Engineer: The target is a spermine/spermidine acetyltransferase from Rhodobacterales: MALLDAALRQLSADLGDAHSAGLDALRAGLTGKIPAAYGLLALEGDLIGAALFGPLFSTVRGAAGVYVSDLWVTEAARGQGLGRTLLSEVARRAGTLWQAEWMMLAVYAHTPASRRFYERLGFEAQPQATQMRLPQPAMRRLKGEDG

The starting binder is a nanobody: QVQLVESGGGLVQAGDSLRLSCAASGRTDSIVLVAWFRQAPGKEREFVAAIIWSGGSTYYADSVRGRFTISKDNAKNTVNLRMNSLKSEDTAIYYCAAIVGDPGRITIVFVGDLYWGQGTQVTVSS

Co-folded model of the target and the binder:
């Protein structure tokens, strides 16, 4: 987990901090006492990509799944199918570790090229579902902690 | 198989410098990355620094950036951690770890697959 944190810092610099601000927030969560995610690094002499993923379960789907919270490739390594390669290895690892049979991720609304990439791999949009997030101040109150 | 042996630990005073070494032996041509971790009393093991074996890129935890330097000695198959401006918070057992793979090609590495050394104690007194 901590090695993945170092990789995230390098990739954030390569991708531009403004475009990858979410990576820093996820990095903070991954350095906790009980890690909630797994990581892959792609190396070719240097670090050229990474993926973060963790288990999901859905009784509606009847099987464990995998959520890919981050997928990125350095600009110099783009166009070589590395994104597909990383997702393939995520699927194999999640299948081995917790018998994952499906994969989920989220794309930002303003990234149509990313959406097309995932659609070519066979991902289907879930327009009937809305993500809801409880931010940290409210989460602390729900846990019964004072601010 | 890869074996890692740390050395260079000891007792020093705050503000001092110390150099740790990690000697790799066995099938060292399979090493892709070497990292240092540390574990303070009562705490979980945490990342300190890493170096990519072939490319030489380095990575540091925020708590040590600017104070510690990781480097590789190609002639001796060792990785060094130079620790400057040591603080009492740096007191820990320091572990060397390696990731193995195929360094001549794109290697996909699962972050949980590490070969560990036995550790070397660093104690920084006020």
């Amino acid at each position: 987990m901590a090695l993945l944190d170092a990789a995230l810092r390098q990739l954030s610099a390569d991708l531009g901090d403004a475009h990858s601000a979410g990576l820093d927030a996820l990095r903070a969560g991954l350095t906790g006492k009980i890690p909630a995610a797994y990581g892959l690094l792609a190396l070719e002499g240097d670090l050229i990509g990474a993926a973060l993923f963790g288990p999901l379960f859905s009784t509606v789907r009847g099987a464990a799944g995998v959520y890919v919270s981050d997928l990125w490739v350095t600009e110099a390594a783009r166009g070589q199918g590395l994104g597909r390669t990383l997702l393939s290895e995520v699927a194999r690892r999640a299948g081995t570790l917790w018998q994952a049979e499906w994969m989920m991720l989220a794309v930002y609304a303003h990234t149509p090229a990313s959406r097309r990439f995932y659609e070519r791999l066979g991902f289907e949009a879930q327009p009937q579902a809305t993500q809801m997030r409880l931010p940290q101040p409210a989460m602390r109150r729900l846990k019964g902690e004072d601010g | 198989q890869v074996q890692l042996v740390e050395s260079g630990g000891g007792l020093v005073q705050a503000g001092d410098s110390l150099r740790l070494s990690c000697a790799a032996s066995g099938r060292t041509d399979s090493i892709v990355l070497v990292a240092w971790f540390r574990q303070a009393p009562g705490k979980e093991r945490e990342f300190v620094a890493a170096i990519i074996w072939s490319g030489g890129s380095t990575y540091y935890a925020d708590s040590v950036r600017g104070r510690f330097t990781i480097s590789k000695d190609n002639a001796k198959n060792t990785v060094n951690l130079r620790m400057n401006s040591l603080k009492s918070e740096d007191t820990a057992i320091y572990y060397c770890a390696a990731i193995v793979g195929d360094p001549g090609r794109i290697t996909i590495v699962f972050v949980g697959d590490l070969y560990w050394g036995q550790g070397t104690q660093v104690t920084v007194s006020s």

Where does it sit?

Analyst: Its CDR3 loop pairs backbone to backbone with the target strand at G39, L41 and L43, and reaches helix residues including L86 and R93. CDR2 meets the target's G45–D46 loop, while CDR1 and the framework touch its N-terminal helix. Numbering is sequential along each chain, without an antibody scheme. All structures and binding outcomes here are computed, not measured.

Engineer: Taking that design as the baseline, what about binder change T107V? T107 pairs with the backbone of target L43.

Analyst: Predicted binding is unchanged, so the baseline stays. Valine keeps the pairing, which probably depends little on threonine's hydroxyl.

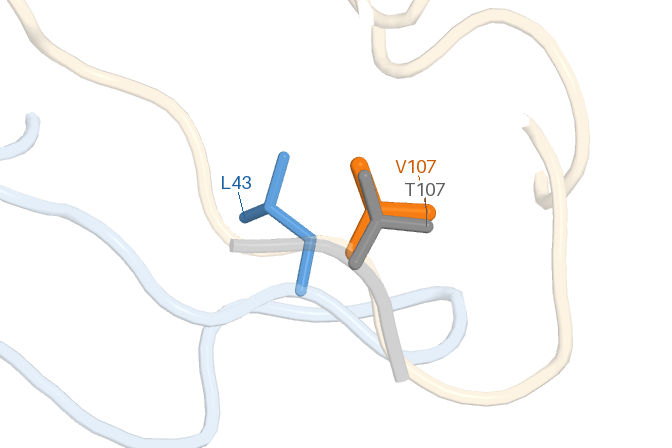
T107V beside target L43, with the old side chain gray, the new one orange and the target blue. The close-ups each come from a single predicted structure, whose polar contacts are dashed; some don't hold up in repeat predictions, and the text doesn't count them.

Engineer: And Y59K with I108V? Y59 in CDR2 touches target A6 and Q10; I108 in CDR3 sits among target L40, A42, T85, L86 and E89.

Analyst: The variant comes out level in the prediction. K59 only grazes target A6, and the shorter V108 keeps L40, L86 and E89, apparently enough of that pocket.

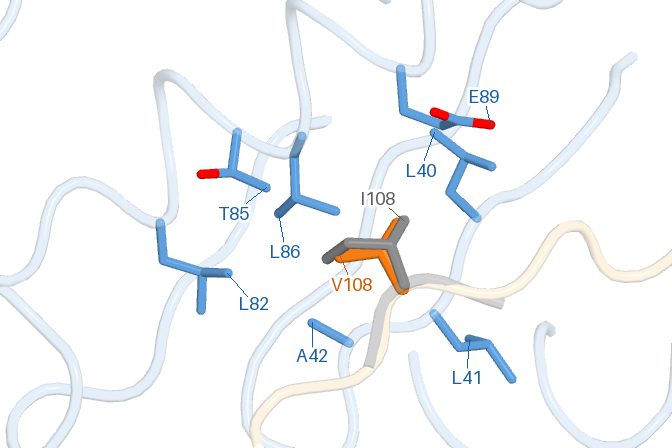
I108V among target L40, A42, T85, L86 and E89.

Engineer: What does I99M do? This CDR3 isoleucine only brushes target L3.

Analyst: Predicted binding stays about the same. Methionine skims target L3 and L41, probably too lightly to matter.

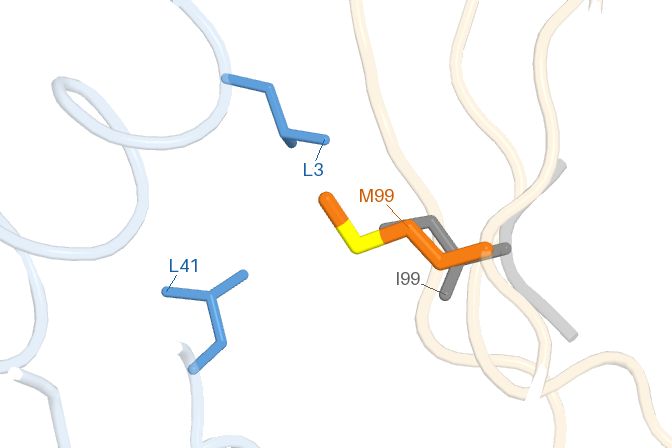
I99M near target L3 and L41.

Engineer: How about V32Q with G112N? V32 in CDR1 rests on target L43, and G112 in CDR3 has no steady contact.

Analyst: This is a better predicted binder and becomes the baseline. N112 hydrogen-bonds to the backbone of target A37 and G39 and lies against Y38, while Q32 hardly reaches L43. Binder Y59 gains a bond to target L47's backbone, and binder D113 loses its salt bridge to target R93. Asparagine's amide plausibly extends the bonding along the strand, though this pair doesn't separate the two changes.

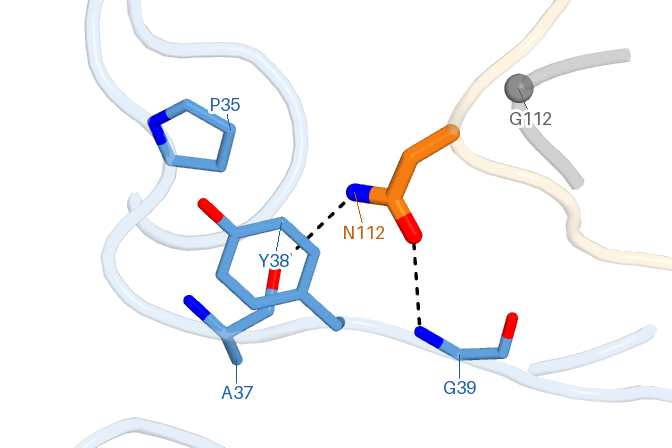
G112N beside target P35, A37, Y38 and G39.

Engineer: What about I52N with S54Q in CDR2? I52 covers target L43, D46 and L47, and S54 grazes G45.

Analyst: Predicted binding is greatly reduced. The variant has no reliable placement, so its contacts are unknown. Putting a polar amide against the target's leucines may be costly, but S54Q could contribute.

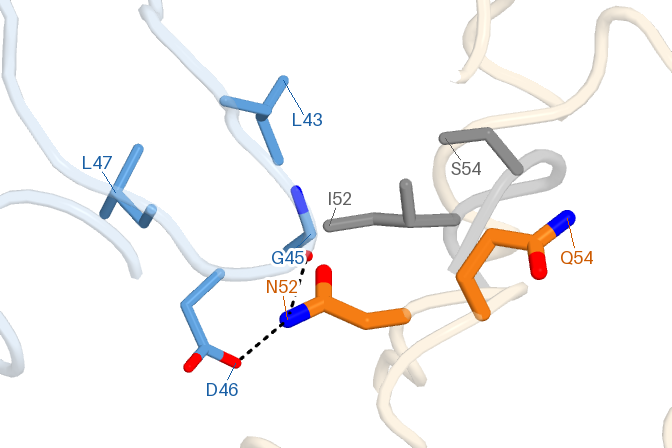
I52N and S54Q with target L43, G45, D46 and L47.

Engineer: And Q32Y with Y59K? Q32 brushes target L43; Y59 now touches target L3 and hydrogen-bonds to D46 and the L47 backbone.

Analyst: Predicted binding is essentially unchanged. The nanobody shifts, with Y32 against target L43, D46 and L47 and K59 against R9. Binder F37 gains target A2 and L3, while binder V109 loses its packing against L41, so gains and losses may cancel.

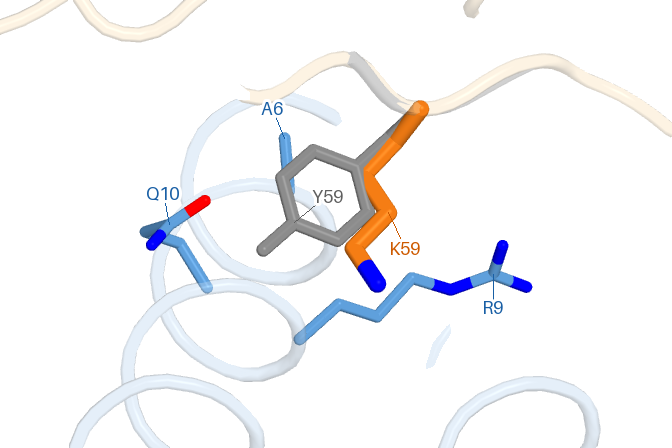
Y59K near target A6, R9 and Q10, with the old binder laid onto the new pose.

Engineer: What happens with V109W and F110H in CDR3? V109 pairs with target L41 and touches L43; F110 nestles among target Y38, L40, F53, R93 and L97.

Analyst: That variant is a poorer predicted binder, with no dependable pose. Histidine may be too polar for the largely hydrophobic pocket, or tryptophan too bulky for the strand.

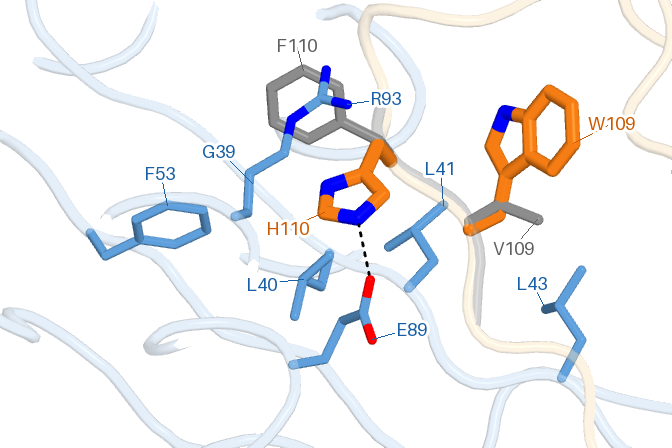
V109W and F110H with target L40, L41, L43, F53 and R93.

Engineer: How do I52V and T107I fare? I52 contacts target L43, D46 and L47, and T107 has its backbone pairing with L43.

Analyst: They come out even in the prediction. V52 retains only target L43, and I107 keeps the pairing. A smaller hydrophobic residue seems tolerable at 52, and another branched one at 107.

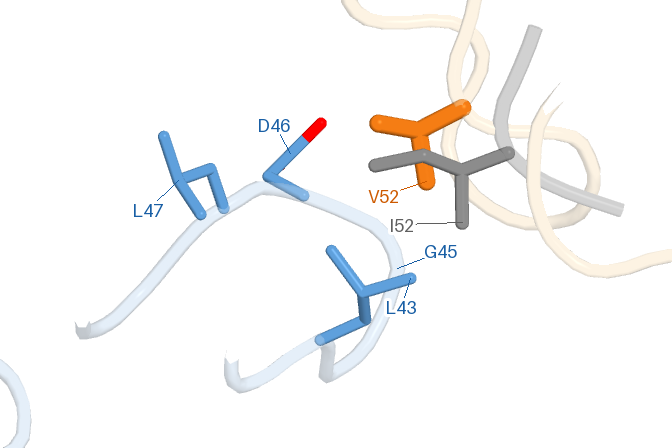
I52V beside target L43, G45, D46 and L47.

Engineer: And L33F with I52N? L33 in CDR1 leans on target L3, and I52 on L43, D46 and L47.

Analyst: The pair is predicted to diminish binding. F33 contacts target L43 instead of L3, and N52 hydrogen-bonds to D46 and the G45 backbone. Binder Y59 and N112 lose their bonds to target L47 and A37, respectively. The new polar contacts may not repay the lost packing, though neither change is isolated.

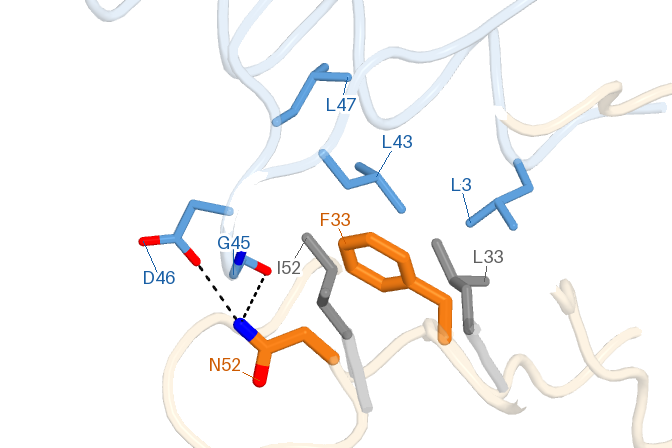
L33F and I52N with target L3, L43, G45, D46 and L47.

Engineer: What about S54F with I106Y? S54 skims target G45, and I106 in CDR3 lies against target E44 and I48.

Analyst: Predicted binding holds steady. F54 remains marginal, while Y106 keeps the old contacts, adds target L82 and hydrogen-bonds to Q80. The contacts don't explain why that brings no gain.

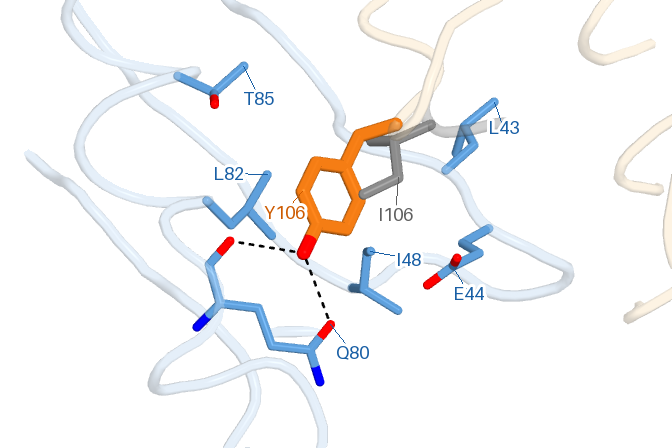
I106Y among target E44, I48, Q80 and L82.

Engineer: And S57D with F110P? S57 in CDR2 hydrogen-bonds to target G45's backbone, and F110 fills the pocket around target Y38 and F53.

Analyst: This variant comes out far behind in the prediction and cannot be placed reliably. Proline removes the aromatic ring and may distort the paired strand, while aspartate may repel target D46. Either could be responsible.

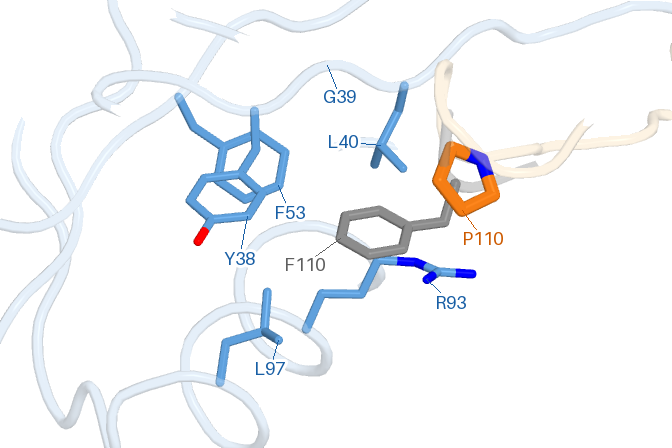
F110P among target Y38, L40, F53, R93 and L97.

Engineer: What about S57R with Y59R? S57 bonds to target G45, and Y59 contacts target L3, D46 and L47.

Analyst: Predicted binding is reduced, and the pose is uncertain. Despite acidic target D46 nearby, the long arginines may crowd the loop. Variants with lysine at 59 hold level, which casts some suspicion on 57.

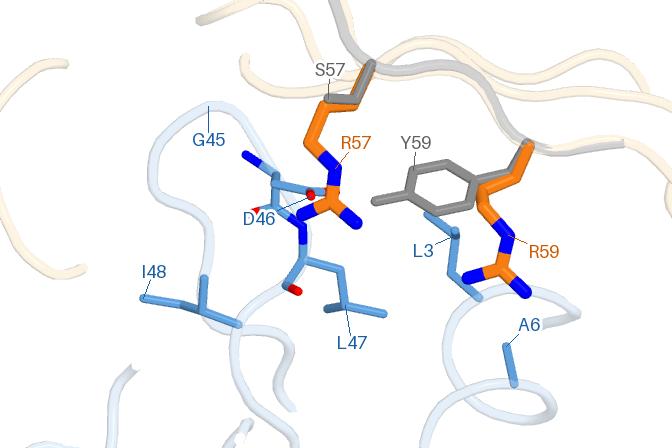
S57R and Y59R near target L3, G45, D46 and L47, with the variant laid onto the baseline's pose.

Engineer: How about L33I with N112M? L33 touches target L3; N112 bonds to the backbone of target A37 and G39 and touches Y38.

Analyst: Together they leave predicted binding unchanged. I33 reaches both target L3 and L43, while M112 trades the amide's bonds for contact with M1 and P35. Binder S54 and G55 gain bonds to target G45, and binder D113 regains its salt bridge. Opposing effects may be cancelling.

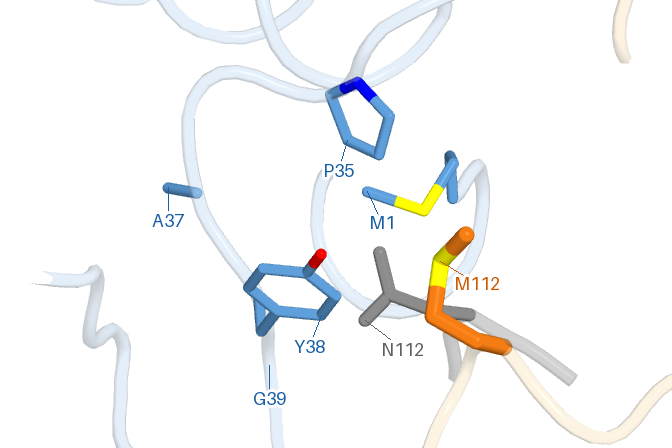
N112M near target M1, P35, A37, Y38 and G39.

Engineer: And L33I alone, replacing that leucine against target L3?

Analyst: It is predicted to boost binding and joins the baseline. I33 again spans target L3 and L43, suggesting its branching fits better between helix and strand. Binder G55 gains a backbone bond with target G45, while binder Y59 loses its bond to L47. By comparison, N112M appears to erase this benefit, favoring asparagine at 112.

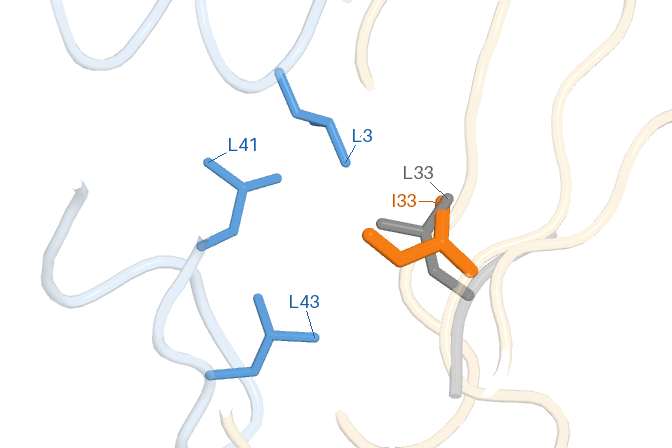
L33I beside target L3, L41 and L43.

Engineer: What about G55W with R105S? G55 in CDR2 has that bond with target G45, and R105 in CDR3 forms a salt bridge with target E44.

Analyst: The variant comes out behind in the prediction. W55 rests against target G45 without the backbone bond, and S105 scarcely reaches L43 and E44. Losing glycine's flexibility, the charge pairing, or both could explain it.

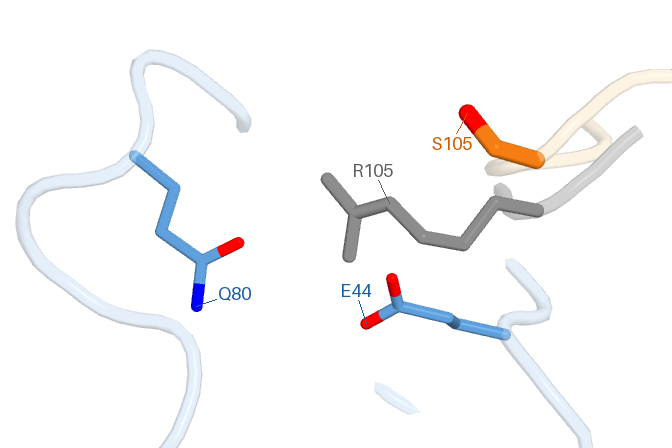
R105S near target E44 and Q80.

Engineer: And Y59F with R105Y? Y59 currently rests on target L3, and R105 pairs with E44.

Analyst: Predicted binding is about the same. F59 touches target L3 and A6, while Y105 lies against E44 and hydrogen-bonds to it. Neither the hydroxyl at 59 nor the charge at 105 seems essential.

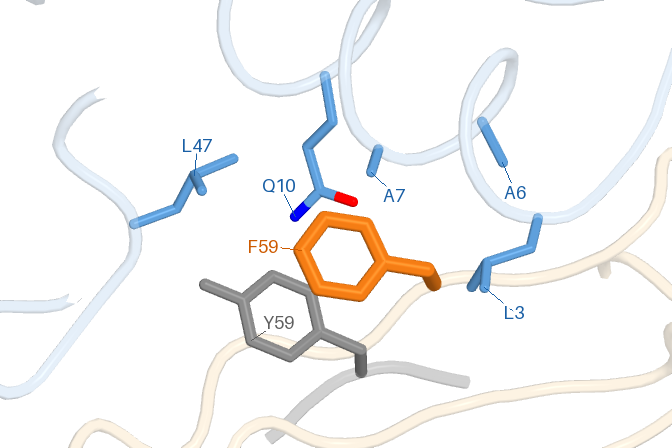
Y59F near target L3, A6, Q10 and L47.

Engineer: How do S57A and L114N fare? S57 now hydrogen-bonds to target D46, and L114 in CDR3 has no lasting contact.

Analyst: Predicted binding is improved, and both enter the baseline. A57 sits against target D46, while N114 still has no steady partner. Binder Y59 regains its bond to target L47, and binder F110 gains contact with F53. Alanine may let the loop settle closely, but an indirect effect of N114 is also possible.

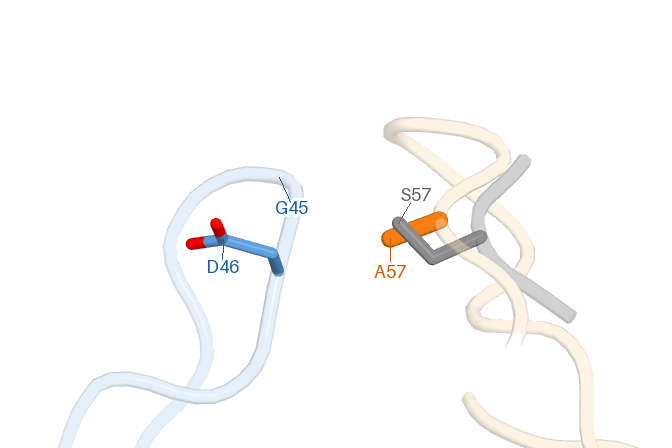
S57A beside target G45 and D46.

Engineer: What about R105K? In this baseline, R105 only brushes target L43 and E44.

Analyst: Predicted binding is unchanged. Lysine keeps the charge and the same faint contacts, so the target probably sees little difference.

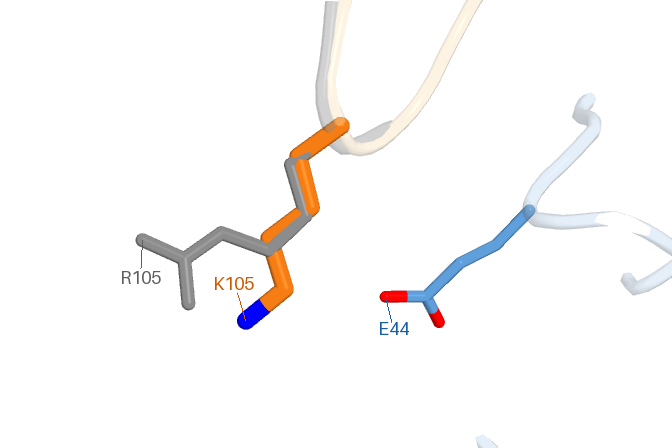
R105K near target E44.

Engineer: Which design is best overall?

Analyst: The one carrying V32Q, L33I, S57A, G112N and L114N. It is a far better predicted binder than the start, with moderate confidence in its modelled interface. Its sequence is: QVQLVESGGGLVQAGDSLRLSCAASGRTDSIQIVAWFRQAPGKEREFVAAIIWSGGATYYADSVRGRFTISKDNAKNTVNLRMNSLKSEDTAIYYCAAIVGDPGRITIVFVNDNYWGQGTQVTVSS

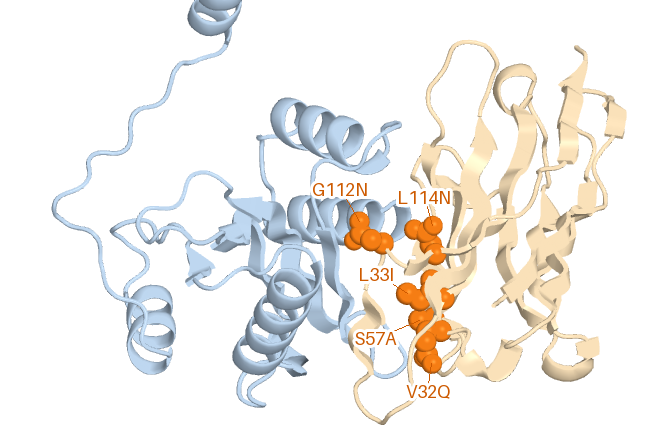
The final complex, with the target pale blue, the binder pale orange and side chains that differ from the start as orange spheres.

Engineer: So what does this target want from a binder?

Analyst: The predictions favor a CDR3 that pairs with the target's G39–L43 strand through the backbone of binder positions 107, 109 and 111. Alongside, they favor a branched hydrophobic residue at 108, phenylalanine at 110 in the pocket by target Y38 and F53, and asparagine at 112 bonding to the target backbone.

Outside CDR3, they favor isoleucine at 33 spanning target L3 and L43, a hydrophobic residue at 52, and a small, uncharged one at 57 beside target D46. Binder D62 and D113 supply modelled salt bridges to target R9 and R93, while binder positions 59, 105 and 106 allow some variety.

They disfavor variants with histidine or proline at 110, asparagine at 52, a charge at 57, or tryptophan at 55 or 109. Each of those comes paired with another change, so the individual blame remains an inference.